Engineer: The target is a lipocalin-like domain-containing protein: MKKALSLLILILTISACTSDKKQNAIEGTWRLISAETTEKDSTFSTFNAKTKMIKIINDSHFAFFNHDLNNGKDSTAAVFFGGGGKYTLKDSMYTENLEYFSNRQWENNKFEFVVKVKNDTLIQKGIEKVEKLGIDRIIVEKYVREK

The starting antibody Fv is: VH: QVQLTESGPGLVAPSQSLSITCTVSGFSLANYSIHWVRQPPGKGLEWLVVIKMFNFVFYNSALKSRLSISKDNSKSQVFLKMNSLQTDDTAMYYCAREHKTFYWGQGTTLTVSS VL: DIELTQSPATLSVTPGDSVSLSCRASQSIKSDLHWYQQKSHESPRLLIKYASTLASGIPSRFSGSGSGTDFTLSINSVETEDFGMYFCQQDKSVRTTFGGGTKLEIK

Analyst: All structures and changes in binding discussed here are predictions, not measurements.

Engineer: Numbering sequentially along each chain, with binder residues marked HC (heavy) or LC (light), what do HC H99S and LC V94R do?

Analyst: This mutant underperforms the start in silico. Originally, HC His99 rests against target Leu133 and hydrogen-bonds to its backbone, while LC Val94 sits against target Ser42 and Phe44. The mutant cannot be placed reliably, so its contacts offer no explanation.

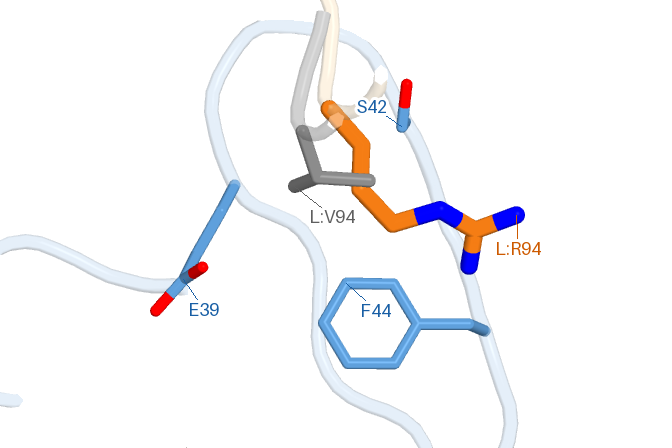
LC V94R near target Glu39, Ser42 and Phe44, with the old side chain gray, the new orange and target residues blue. Here and below, any dashes link polar atoms that lie close in one sampled model; some don't hold up in repeat predictions, and the text doesn't count them.

Engineer: What about HC Y32L with HC E98R?

Analyst: By the model, it is less likely to bind. HC Tyr32 normally lies against target Leu133, and HC Glu98 forms a salt bridge with target Lys40. Arginine might repel that lysine, but the mutant's placement is uncertain and neither mutation is isolated.

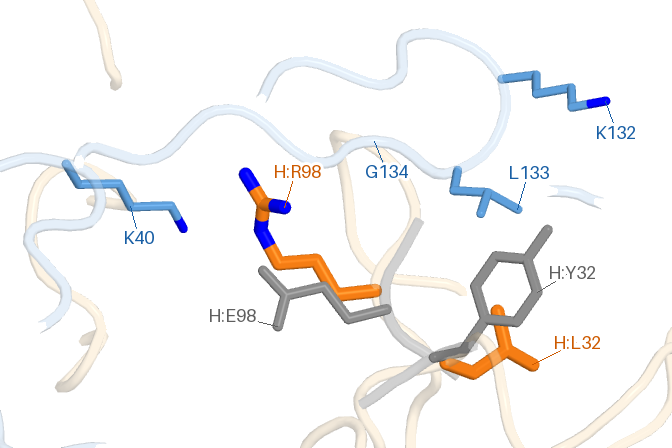
HC E98R and Y32L with target Lys40, Lys132, Leu133 and Gly134.

Engineer: And HC H99N alone?

Analyst: It far outperforms the start in silico and becomes the working design. This CDR-H3 position trades histidine's contacts with target Leu133 for hydrogen bonds to the backbone of target Lys132 and Gly134. The compact amide probably fits that stretch of backbone better than the ring does.

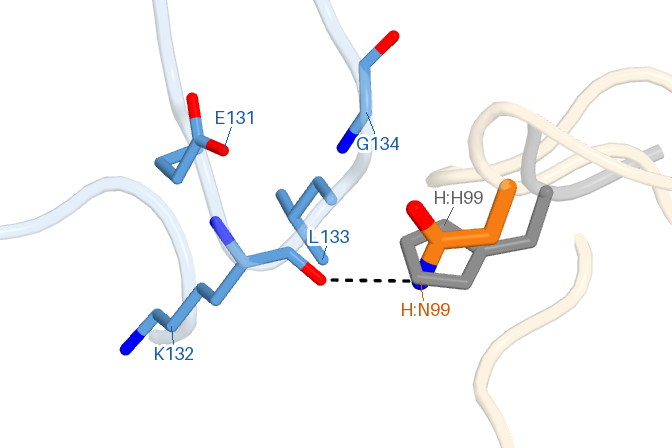
HC H99N with target Glu131, Lys132, Leu133 and Gly134.

Engineer: Building on that, how does HC Y32E fare?

Analyst: It is predicted to be severely damaging. The tyrosine in CDR-H1 leans on target Leu133, which glutamate hardly reaches. A charged group is presumably a poor substitute for an aromatic ring beside this hydrophobic side chain.

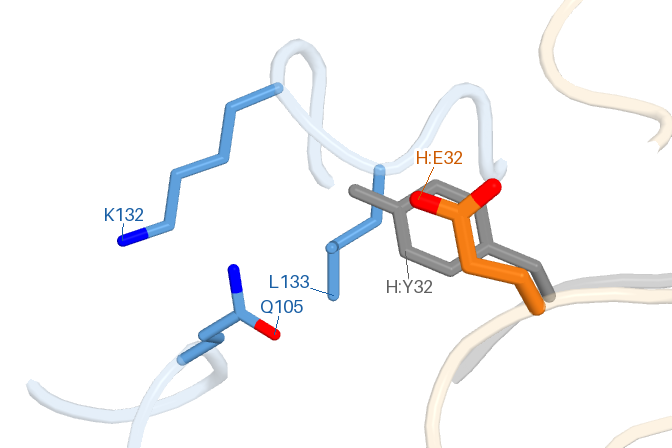
HC Y32E with target Gln105, Lys132 and Leu133.

Engineer: What happens with HC Y32D plus HC F56Y?

Analyst: The pair badly underperforms the working design in silico. HC Tyr56 gains contact with target Thr46 and a hydrogen bond to its backbone, where phenylalanine only grazes target Ser45. But HC Asp32 nearly loses target Leu133, as glutamate does, making it the likelier cause.

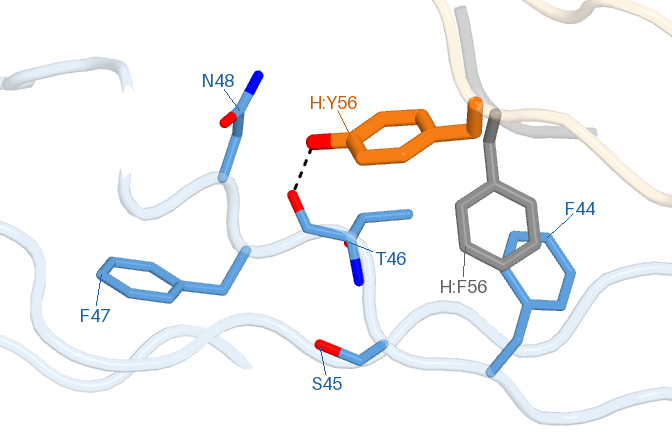
HC F56Y with target Phe44, Ser45, Thr46 and Phe47.

Engineer: And HC F56N with HC K100E?

Analyst: That combination is predicted to be damaging. HC Asn56 meets target Phe44 and Thr46 and hydrogen-bonds to the target's Ser45 backbone. However, HC Glu100 gives up lysine's salt bridge to target Glu131 and its contact with target Gly134. Reversing a charge beside a glutamate plausibly outweighs the gains.

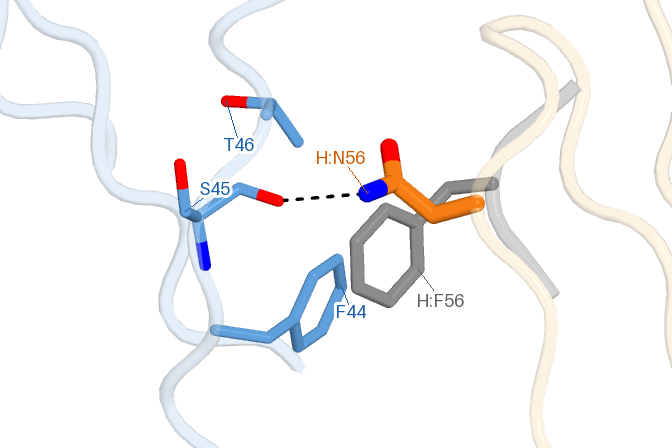
HC F56N with target Phe44, Ser45 and Thr46.

Engineer: In CDR-L3, what do LC D91E and LC S93G do?

Analyst: They are predicted to be tolerated, without advantage, so the working design stands. The longer LC Glu91 makes a salt bridge with target Lys40, which aspartate only brushes here, while LC Gly93 loses serine's hydrogen bond to target Asp41. The two effects may cancel.

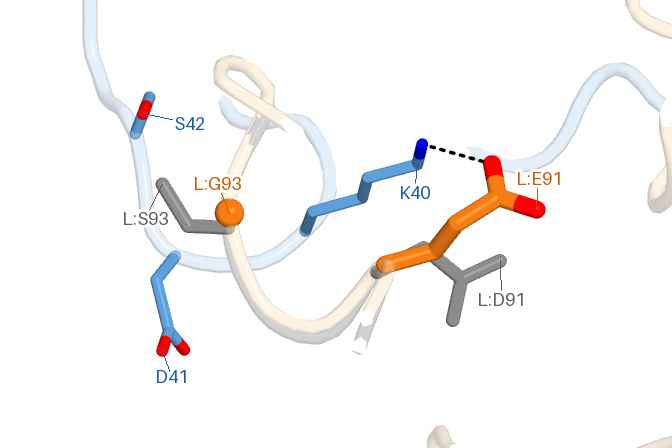
LC S93G and D91E with target Lys40, Asp41 and Ser42.

Engineer: How about HC N31D with HC F58L?

Analyst: By the model, this mutant is far more likely to bind, and both mutations are kept. HC Asp31 retains hydrogen bonds to target Asn103 and Gln105 and contact with Leu133, but loses the bond to target Trp106. HC Leu58 sits against target Phe44, as phenylalanine does. Elsewhere, backbone hydrogen bonds appear from HC Ala30 to target Asn103 and from LC Val94 to target Ser42. The binder may settle more snugly, though neither mutation can take the credit alone.

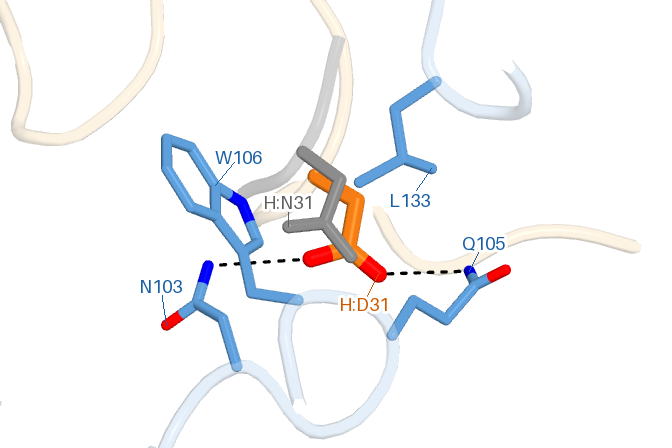
HC N31D with target Asn103, Gln105, Trp106 and Leu133.

Engineer: What comes of HC K52I with LC D91Q?

Analyst: Heavy damage is predicted. HC Ile52 still touches target Phe44 but cannot replace lysine's salt bridge to target Glu39. LC Asp91 now holds target Lys40 through a salt bridge and a backbone hydrogen bond, and glutamine loses both. These neighboring target charges seem to need oppositely charged partners.

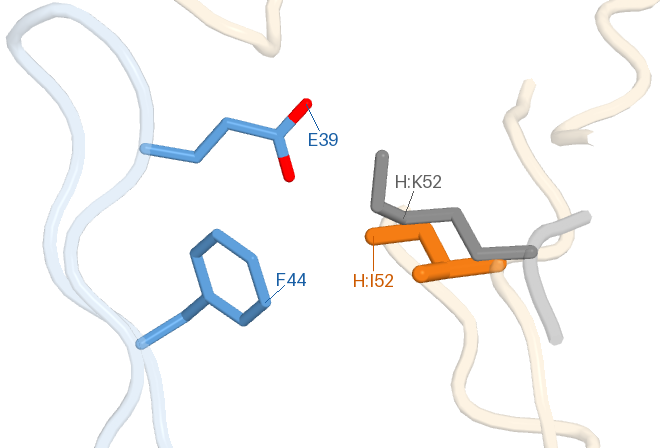
HC K52I with target Glu39 and Phe44.

Engineer: And LC S93T with LC R95Y?

Analyst: The pair is predicted to be advantageous and joins the working design. LC Thr93, like serine, only skims target Lys40, Asp41 and Ser42. LC Tyr95 just reaches target Ser42, whereas arginine has no lasting contact. Such faint contacts do not explain the gain.

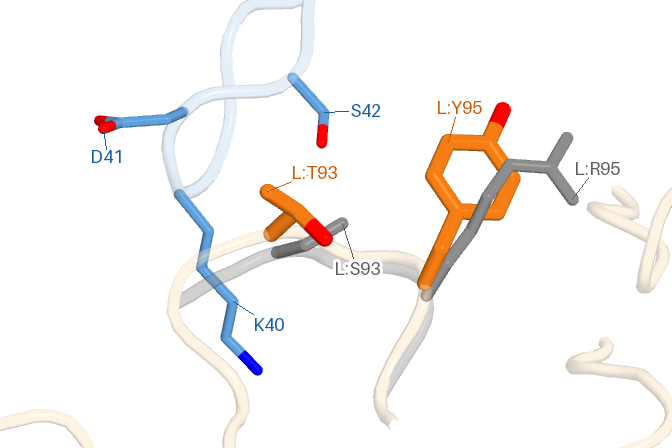
LC S93T and R95Y with target Lys40, Asp41 and Ser42.

Engineer: What about HC N99P with LC V94Y?

Analyst: Binding becomes much less likely, by the model. HC Pro99 touches target Gly134 but cannot donate asparagine's hydrogen bonds to the target backbone. LC Tyr94 stays against target Ser42 and Phe44, yet loses valine's contact with Glu39 and backbone hydrogen bond to Ser42. HC Tyr32 also slips off target Leu133. Either mutation could be responsible.

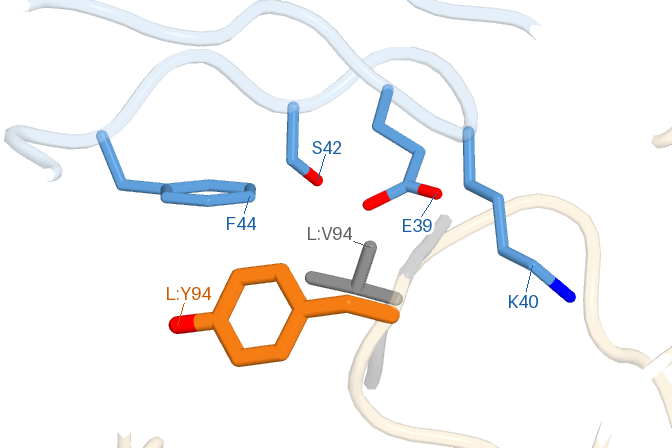
LC V94Y with target Glu39, Lys40, Ser42 and Phe44.

Engineer: How do HC N55D and LC K92T fare?

Analyst: They underperform by a wide margin in silico. LC Lys92 holds target Asp41 through a salt bridge and a hydrogen bond between their backbones. Threonine loses both, and a new bridge from LC Lys30 to that aspartate apparently cannot compensate. HC position 55 only grazes the target around Ala78 and Val79 either way, so suspicion falls mainly on LC K92T.

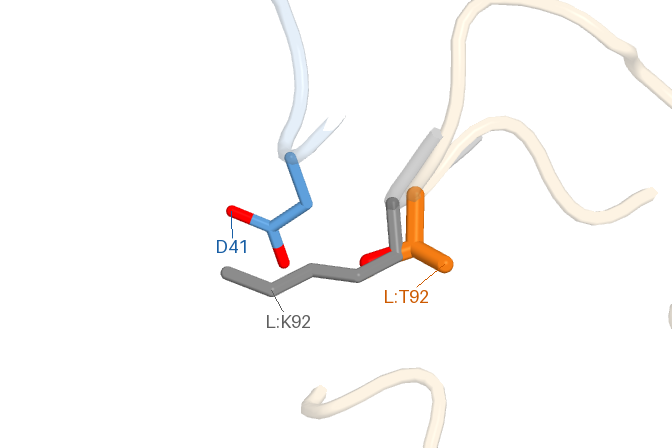
LC K92T with target Asp41.

Engineer: What does HC F56N do by itself?

Analyst: It performs about the same in silico and is not kept. HC Phe56 now lies along target Phe44, Ser45 and Thr46, and asparagine retains only Thr46. Neighbors may compensate, with HC Met53 reaching target Ile135 and HC Phe54 reaching target Phe101. This points to HC K100E as the problem in the earlier pairing, although the working design has since changed.

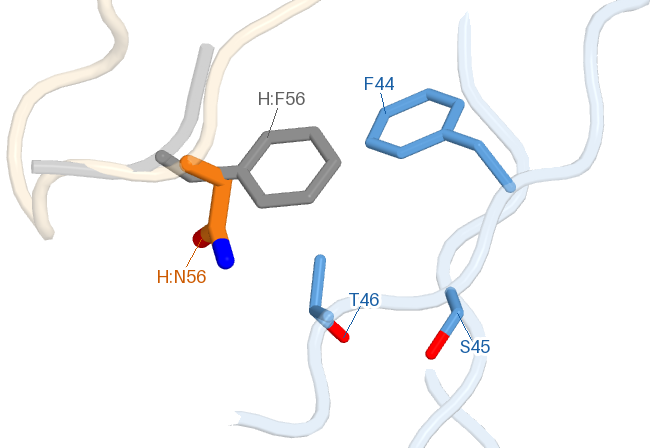
HC F56N with target Phe44, Ser45 and Thr46.

Engineer: And HC F56V with LC T93I?

Analyst: The pair is predicted to be tolerated, with no gain, so the working design is unchanged. HC Val56 keeps target Phe44 and Thr46 but loses Ser45, while LC Ile93 makes fuller contact with target Asp41 than threonine does. A ring seems dispensable at HC position 56.

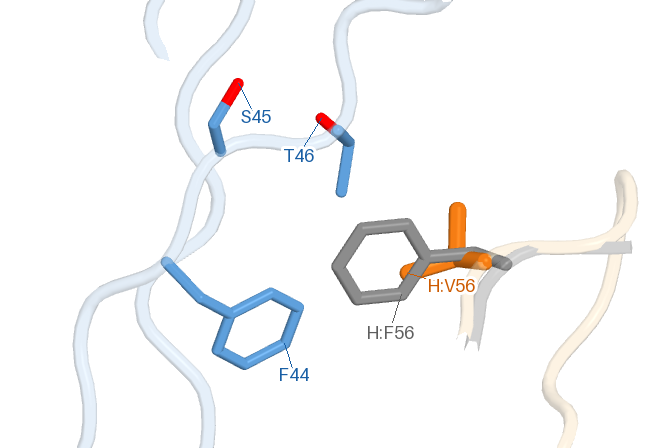
HC F56V with target Phe44, Ser45 and Thr46.

Engineer: Which design is best overall?

Analyst: The one carrying HC N31D, F58L and H99N with LC S93T and R95Y, which far outperforms the start in silico: VH: QVQLTESGPGLVAPSQSLSITCTVSGFSLADYSIHWVRQPPGKGLEWLVVIKMFNFVLYNSALKSRLSISKDNSKSQVFLKMNSLQTDDTAMYYCARENKTFYWGQGTTLTVSS VL: DIELTQSPATLSVTPGDSVSLSCRASQSIKSDLHWYQQKSHESPRLLIKYASTLASGIPSRFSGSGSGTDFTLSINSVETEDFGMYFCQQDKTVYTTFGGGTKLEIK

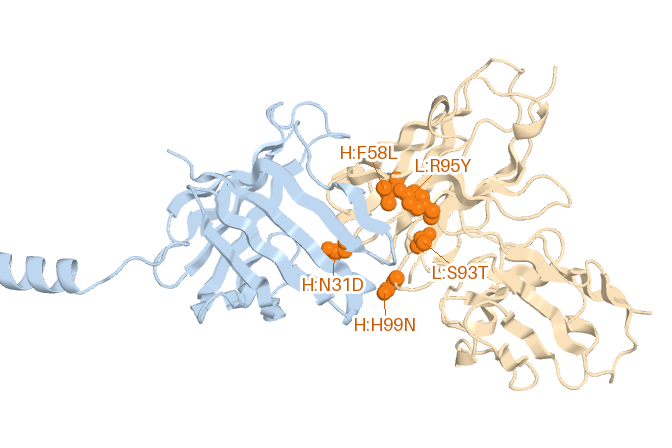
The final complex, with the target pale blue, the binder pale orange and side chains that differ from the start as orange spheres.

Engineer: What does this target want from a binder?

Analyst: The predictions most clearly favor an amide, HC Asn99, bonding to the backbone of target Lys132 and Gly134, and an aromatic ring, HC Tyr32, against target Leu133. They also favor HC Asp31 by target Asn103 and Gln105 together with HC Leu58 on target Phe44, and LC Thr93 together with LC Tyr95.

Paired mutations suggest preserving complementary charges: HC Lys52 for target Glu39, HC Glu98 and LC Asp91 for target Lys40, LC Lys92 for target Asp41, and HC Lys100 for target Glu131. HC position 56 accepts smaller side chains. The predictions disfavor acids at HC position 32 and, less certainly, broken salt bridges, serine or proline at HC position 99, and bulky replacements for LC Val94.